# Substitutions in a minibinder against a PIN family toxin

The target was a putative toxin-antitoxin system toxin component of the PIN family, from Gammaproteobacteria.

Target sequence: MRRGKKYGRNSRQKTQSSPYPPATNQENPMTTPQKRLVLDTNTLISAFVNETSASASFFRQVRRTHELLASTETIEELVKTIQKNKFNKNFEGREEKRKGLVIDYTDLVTVVIITQVSTDCRDSKDNKFLSLALSGAADFIISGDKDLTVLNPYHGVRILTMREYADEVGIIL

Starting binder sequence: MSSSSSSSSRALRVLEFLMDIAEIYLDMAEDALVNEGDEEKYYAYMKQVRRLIRIIRRILGMKDQ

In silico complex, binder last:
């Protein structure tokens, strides 16, 4: 008997766009995010593989208070990296969590189309973060990679370690 | 123009990953409904499928779809 049929008549019919004129509708903002961040892959991996790490604490705070930027290239690198065998034990018994973390992150970020390409990083694999930051008008790149931090500041983008940024803005790790 | 070739290939790999996960969730939804009779679980899995489709469309540049 299939009674559970969705009798819900679509109660999520957003009843409407709003009965009130949006008096302060300029994207009001209560916009929680005020700064635009690029997080490098190692920061994300550290956050995802250990919920109690400083990186995880940082990520939980900035996902609520910042706009996180990504590109298809940085998402691809995250996808490939998190699936490496060396992380299998971190997700044993929780394989859906590994997939869910990547899906949640991809859903959370603003996906930027790359319109400005950088080749200035000594490690050419890290140029994707510079290109993303330029194309997305990022305020910061967060990375512990010296090949990136040595470029700070990069065309108006600041490149800081996670701890440097947390200290500057008062995020407790 | 090297970036355009590489970008297309990398976008395709991300899209393939997301599609593979969507297929897994579809299989799990079918199992929940058909083999377990669990409608709540079915709808939870289908919610993830719809979420994945929205993400895929956003990556494809279907910005106002």
């Amino acid at each position: 008997m299939r009674r559970g049929k969705k009798y819900g008549r679509n109660s999520r019919q957003k009843t409407q766009s709003s009965p009130y004129p949006p008096a302060t509708n300029q994207e009001n903002p209560m916009t929680t995010p005020q700064k635009r961040l690029v997080l490098d892959t190692n920061t994300l991996i550290s956050a995802f593989v250990n919920e109690t790490s400083a990186s995880a604490s940082f990520f939980r705070q900035v996902r609520r208070t910042h706009e996180l930027l990504a590109s298809t290239e940085t998402i691809e690198e995250l996808v490939k990296t998190i699936q490496k065998n060396k992380f299998n034990k971190n997700f044993e018994g929780r394989e859906e969590k590994r997939k869910g973390l990547v899906i949640d992150y991809t859903d959370l970020v603003t996906v930027v189309i790359i319109t400005q390409v950088s080749t200035d990083c000594r490690d050419s694999k890290d140029n994707k973060f510079l290109s993303l930051a330029l194309s997305g008008a990022a305020d910061f790149i967060i990375s512990g990679d010296k090949d990136l931090t040595v470029l700070n500041p990069y065309h108006g983008v600041r490149i800081l370690t996670m701890r440097e940024y947390a200290d500057e803005v008062g995020i407790i790790l | 123009m090297s970036s355009s070739s590489s970008s297309s290939s990398r976008a395709l790999r991300v899209l393939e990953f997301l599609m593979d996960i969507a297929e897994i969730y579809l299989d799990m939804a079918e199992d929940a409904l058909v083999n377990e009779g669990d409608e709540e679980k079915y709808y939870a899995y289908m919610k993830q499928v719809r979420r994945l489709i929205r993400i895929i469309r956003r990556i494809l540049g279907m910005k106002d779809q």

All structures and binding outcomes here were computed predictions, not measurements.

1. Binding to the target under R10V and R51W was predicted to be impaired, so the starting design remained the running best. Binder Arg10 had formed a salt bridge with target Glu76, and binder Arg51 with target Asp104 and Asp107. The variant could not be placed reliably. Losing charge pairs on both binder helices may have mattered, as may the bulk of tryptophan.

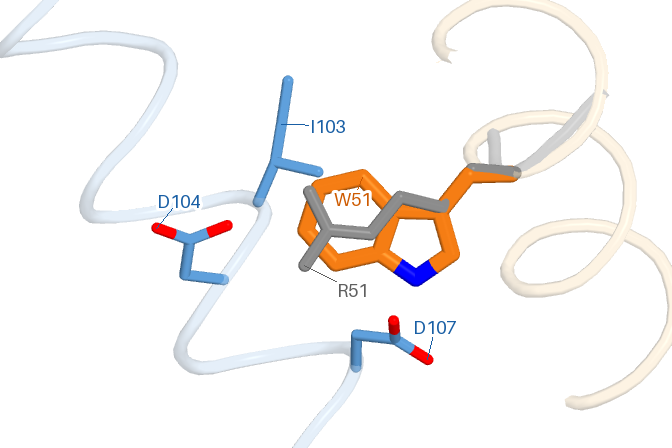
R51W is overlaid on the earlier pose near target Ile103, Asp104 and Asp107, with the old side chain gray, the new one orange and target residues blue. Throughout, dashed lines are the polar contacts of just the one model drawn; some don't hold up in repeat predictions, and the text doesn't count them.

2. Computed against the running best, E39A, Y43H and L52F were negative for binding. Of these second-helix positions, only Leu52 had made steady contact, resting against target Ile103. No dependable pose emerged, so a poor fit of the larger phenylalanine was only a plausible explanation.

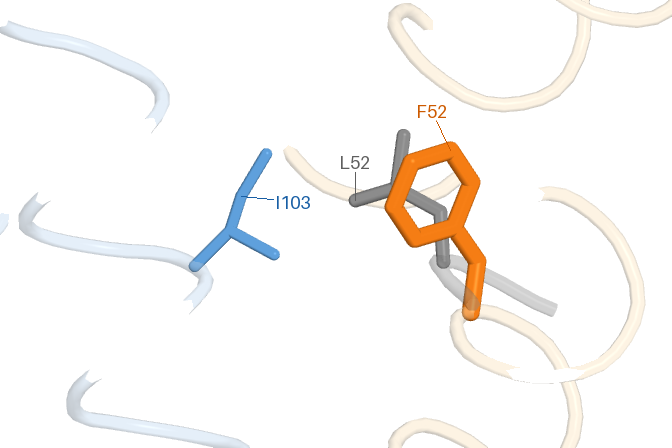
L52F is shown beside target Ile103.

3. In the L33E, R54S and I55F variant, predicted recognition of the target was far poorer than in the running best. Target Asp107 had paired with binder Arg54 and lain against binder Ile55, while binder Leu33 had no steady partner. Serine could not preserve the salt bridge, and phenylalanine may have crowded the same patch, but the modeled complex was too uncertain to tell.

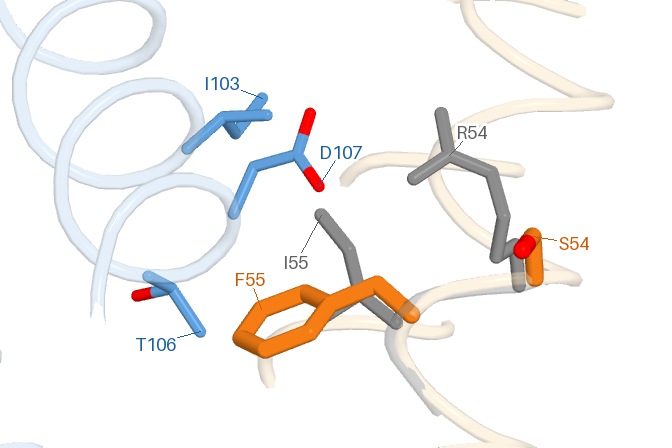
I55F and R54S are overlaid on the earlier pose near target Ile103, Thr106 and Asp107.

4. Binding under R10L, L33M and L52K was predicted to be severely impaired, with no reliable placement of the binder. The variant gave up the arginine that had paired with target Glu76 and put a charge where binder Leu52 had met target Ile103. Burying lysine against a hydrocarbon is generally costly, although its share of the loss was not isolated.

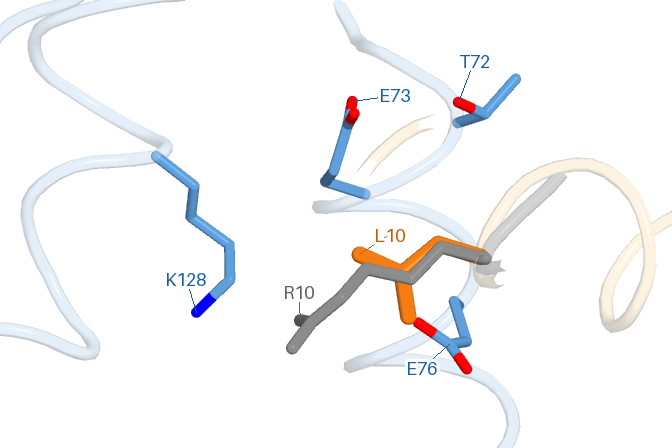
R10L is overlaid on the earlier pose near target Thr72, Glu73 and Glu76.

5. For R51K and R58K, the computed outcome against the running best was flat, and the pair was not kept. Binder Lys51 retained the salt bridge to target Asp104 and lay against target Ile103 and Asp107. Binder Lys58 kept hydrogen bonds to the target backbone at Thr106 and Asp107, extended them to Val109 and touched Val111. Both positions lost their salt bridges to target Asp107, which may have offset the gains.

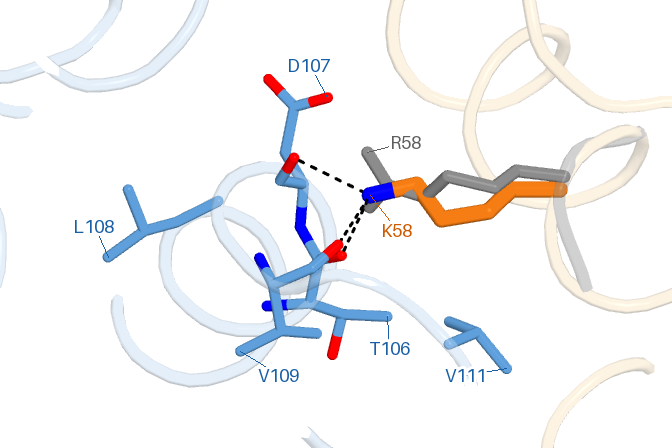
R58K is shown near target Thr106 to Val109 and Val111, with the old binder overlaid on the new pose.

6. In the R10I and Y43R variant, predicted recognition improved, making it the running best. On the first helix, binder Ile10 gave up the salt bridge to target Glu76 but nestled against target Thr72, Glu73 and Glu76. Binder position 43 had no steady contact before or after, so isoleucine was the likelier contributor. Even acidic residues have carbon-rich stems that a hydrophobic side chain can cover.

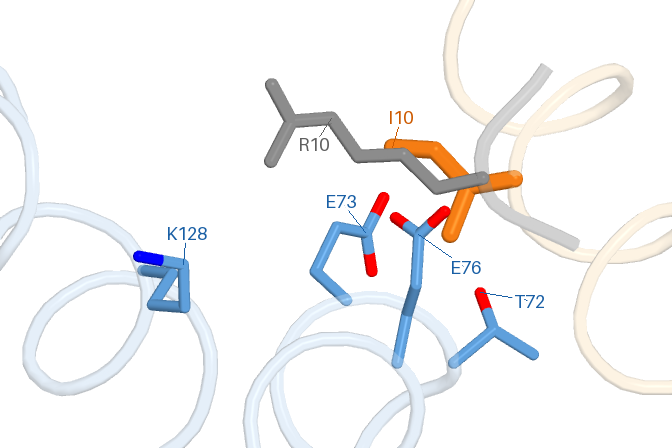
R10I is shown with target Thr72, Glu73 and Glu76.

7. Binding under S7N and M62I was predicted to be impaired relative to the new running best. Binder Ser7 had hydrogen-bonded to target Glu73, whereas asparagine only grazed that residue and target Thr72. In a binder loop, Ile62 gained contact with target Val111 and Ile113. The lost hydrogen bond may have outweighed this extra packing.

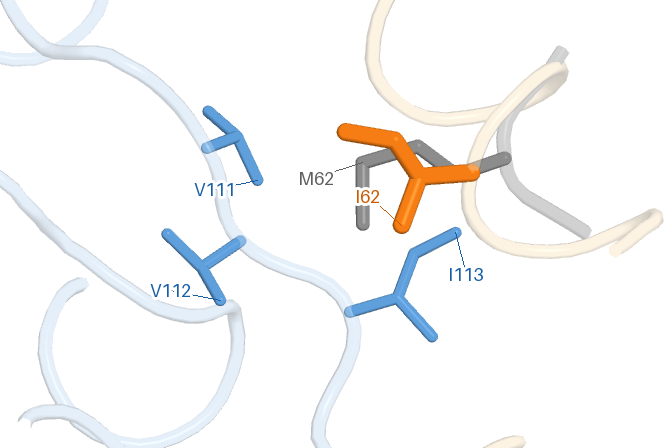
M62I is shown with target Val111, Val112 and Ile113.

8. Computed against the running best, I10L, A11I and R54K were strongly negative for binding. The binder adopted a different pose: its positions 10 and 11 left target Thr72 for the patch around Ile103, and its position 54 traded a salt bridge with target Asp107 for a glancing contact with Glu76. One reading was that isoleucine could not fit where the small Ala11 had sat.

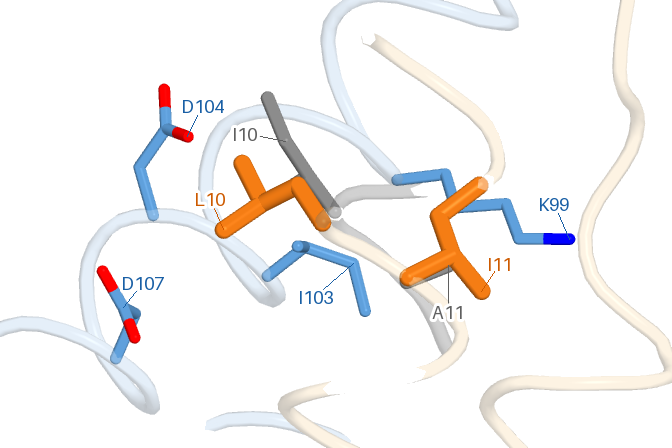
I10L and A11I are shown near target Lys99, Ile103, Asp104 and Asp107, with the old binder overlaid on the new pose.

9. In the L18F, E39L and R58K variant, predicted recognition was greatly improved over the running best, and all three substitutions were carried forward. Binder Leu18 had made no steady contact, but phenylalanine reached from the first helix to target Ile75, Val102, Ile103 and Thr106. Binder Lys58 again exchanged a salt bridge for packing against target Val111, and binder Leu39 had no steady partner. Since R58K had been part of a neutral pair in variant 5, the aromatic ring covering a largely hydrophobic patch seemed the best explanation.

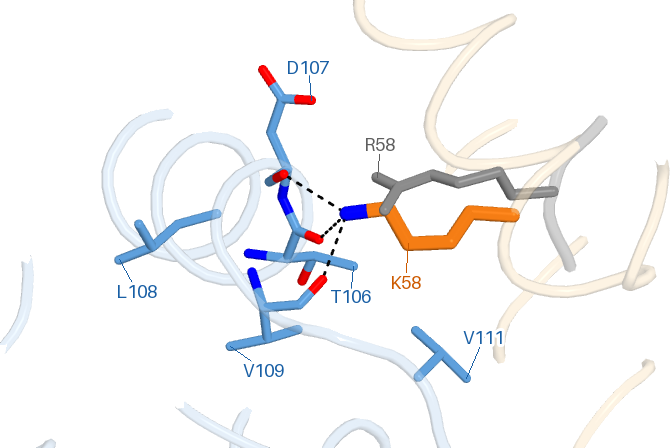
R58K is shown with target Thr106 to Val109 and Val111.

10. Binding under I21L, K47H and R51K was predicted to improve, and this variant became the running best. Binder Leu21 kept the contacts with target Lys99 and Ile103, while binder His47 made no steady contact. Binder Lys51 held the salt bridge to target Asp104, lost that to Asp107, and packed against Ile103 and Asp107. Elsewhere, binder Tyr25 gained contact with target Ile103 as binder Phe18 lost it, and binder Tyr45 hydrogen-bonded to target Glu96. The benefit may therefore have come from a small resettling of the interface.

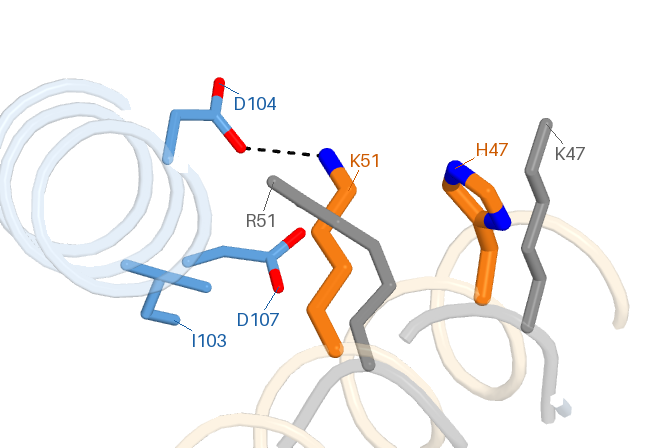
R51K and K47H are shown with target Ile103, Asp104 and Asp107.

11. For S6E, S7Q and Y25F, the computed outcome was flat, leaving the running best unchanged. Binder Glu6 found no steady partner, but Gln7 hydrogen-bonded to the backbone of target Ile114, whereas Ser7 had by now only brushed target Glu73. Binder Phe25 touched target Lys99 as well as Ile103. These added contacts brought no evident advantage.

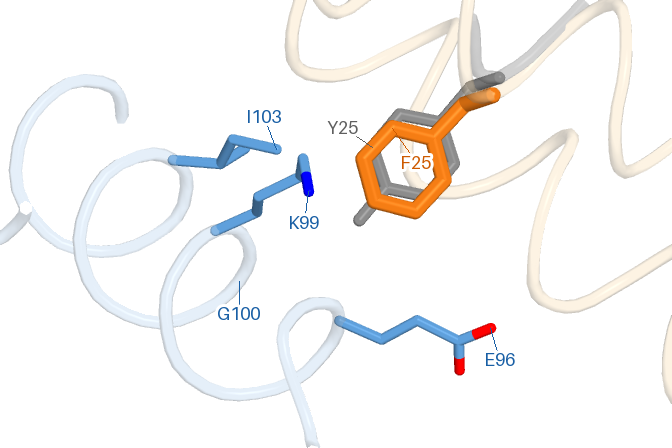
Y25F is shown with target Glu96, Lys99, Gly100 and Ile103.

12. In the S3Y, S4T and Q48Y variant, predicted recognition was about equal to that of the running best, which was retained. Binder positions 3 and 4 made no steady contact. On the second helix, Tyr48 lay against target Gly100, Ile103 and Asp104, where glutamine had only skimmed the first two. The contacts did not explain why this fuller packing failed to help.

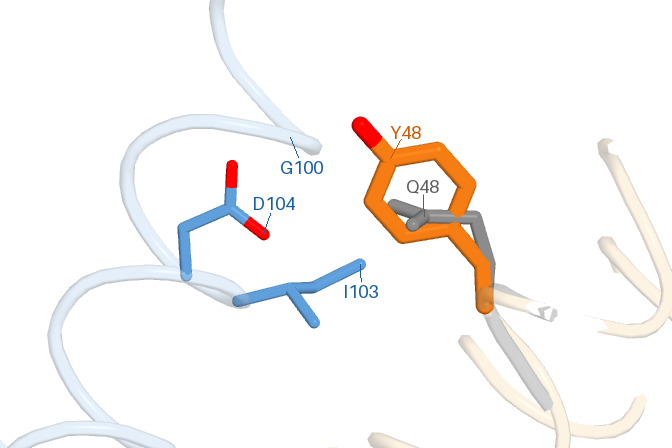
Q48Y is shown with target Gly100, Ile103 and Asp104.

13. Binding under M1V, M19Q and K51L was predicted to be impaired. The pose shifted, and binder position 51 left its salt bridge with target Asp104 to lie against target Thr72, Glu73 and Glu76. The lost charge was one suspect. However, although neither binder methionine had steadily touched the target, replacing Met19 within the first helix could have acted through the binder's own packing.

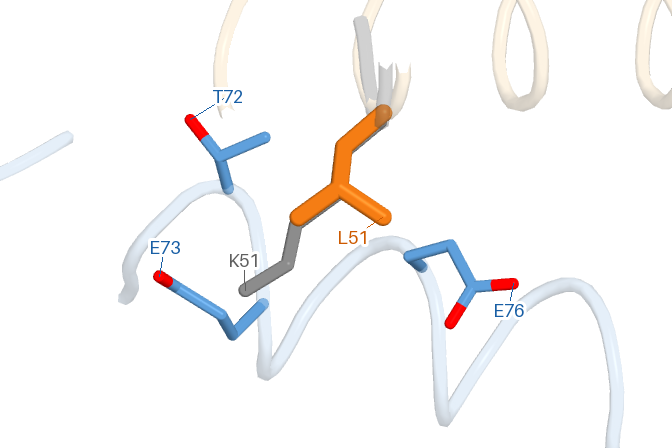
K51L is shown near target Thr72, Glu73 and Glu76, with the old binder overlaid on the new pose.

14. Computed against the running best, S3Y, S7Q and Y25F were flat for binding and were not adopted. This time binder Tyr3 rested on target Thr72 and Ile113. Binder Gln7 again bonded to the backbone of target Ile114, and binder Phe25 met target Lys99 and Ile103. The serine-rich end of the binder may have been too flexible for added contacts there to pay off.

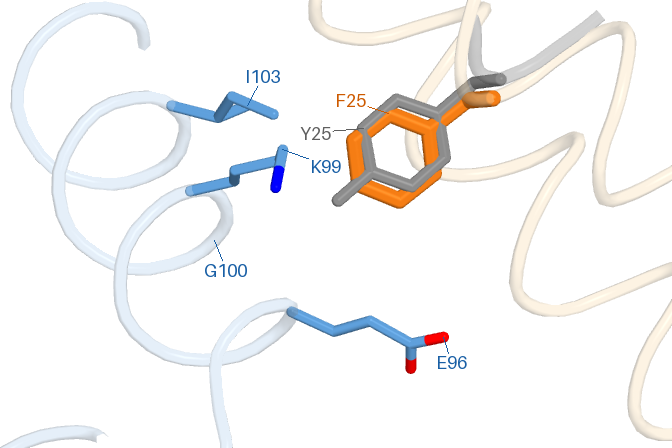
Y25F is shown beside target Glu96, Lys99, Gly100 and Ile103.

15. In the R50D, L52E and R54Q variant, predicted recognition was poorer than in the running best. Binder Glu52 still touched target Ile103, but brought a carboxylate to a hydrophobic contact. Binder Gln54 scarcely reached target Asp107, with which arginine had formed a salt bridge. Binder Asp50 had no steady contact, yet all three substitutions made the second helix more negative, which probably suited the nearby target aspartates poorly.

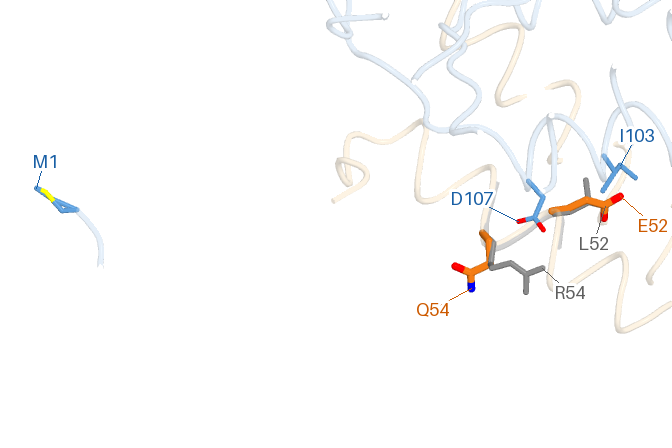
L52E and R54Q are shown with target Ile103 and Asp107.

16. Binding under S4T and K51L was predicted to be preserved, and the running best stood. Binder Thr4 had no steady partner, while binder Leu51 kept contact with target Ile103 without the salt bridge to Asp104. That bridge thus appeared dispensable here, suggesting that the loss in variant 13 involved M1V or M19Q, alone or in combination with K51L.

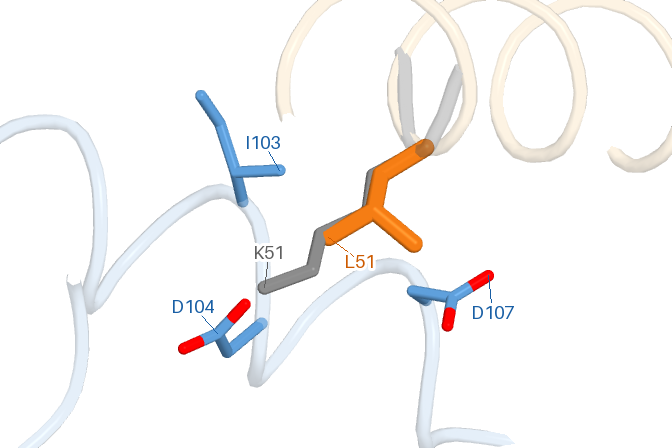
K51L is shown near target Ile103, Asp104 and Asp107, with the old binder overlaid on the new pose.

17. For S7L, K51Y and I55M, the computed outcome against the running best was strongly negative, and no trustworthy pose resulted. Binder Ser7 had hardly engaged the target, but Ile55 had fitted against target Ile103, Thr106 and Asp107, one helical turn from binder Lys51. A bulky ring beside a longer, unbranched methionine may have disrupted that patch.

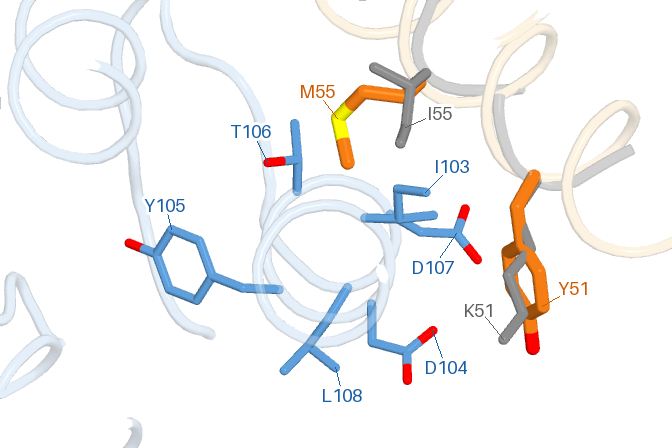
K51Y and I55M are overlaid on the earlier pose near target Ile103 to Leu108.

18. In the S7Q and Y25F variant, predicted recognition roughly equaled that of the running best, and neither substitution was kept. Binder Gln7 reached target Ile114 in place of serine's faint contact with Glu73, and binder Phe25 added target Lys99 to its contact with Ile103. Together with variants 11 and 14, this suggested that the Tyr25 hydroxyl contributed little.

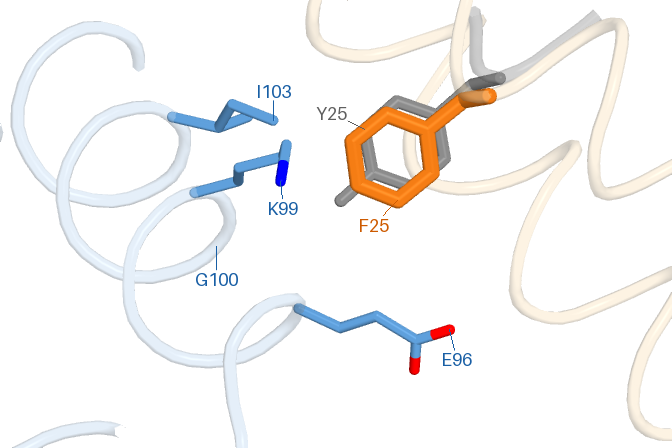
Y25F is shown among target Glu96, Lys99, Gly100 and Ile103.

The best design overall was variant 10, which carried R10I, L18F, I21L, E39L, Y43R, K47H, R51K and R58K. It was predicted to bind far better than the starting design, with a confidently modeled interface.

Final binder sequence: MSSSSSSSSIALRVLEFFMDLAEIYLDMAEDALVNEGDLEKYRAYMHQVRKLIRIIRKILGMKDQ

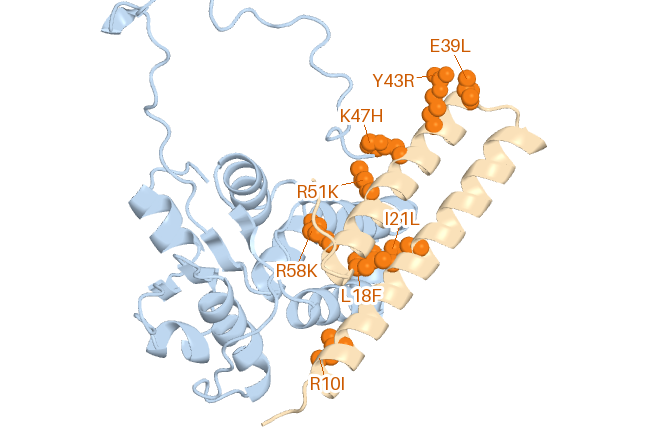
The final complex is shown with the target pale blue, the binder pale orange and the side chains that differ from the start as orange spheres.

On the binder's first helix, the predictions favored a hydrophobic face. Ile10 and Val14 covered target Thr72 and Glu76, Phe17 met target Val79, and Leu21 and an aromatic residue at position 25 lay against target Ile103. Binder Phe18, part of the largest gain, reached target Ile75, Val102 and Thr106. Alongside this face, binder Arg13 paired with target Glu76.

On the second helix, they favored aliphatic residues flanked by positive charge: Leu52 and Ile55 against target Ile103, Arg54 paired with target Asp107, and Lys58 bonded to the target backbone at Thr106, Asp107 and Val109. Binder Tyr45 added a hydrogen bond to target Glu96, and binder position 51 tolerated arginine, lysine or leucine.

Because substitutions came in groups, the warnings about single positions remained inferences. The predictions disfavored variants with aromatic residues at binder positions 51, 52 or 55, either charge at 52, any tested replacement of Arg54 or Ile55, leucine or valine at 10, or isoleucine at 11. Extra contacts near the binder's ends brought no predicted gain, so the favored approach was to fill the target's central hydrophobic patch while keeping positive side chains beside its aspartates.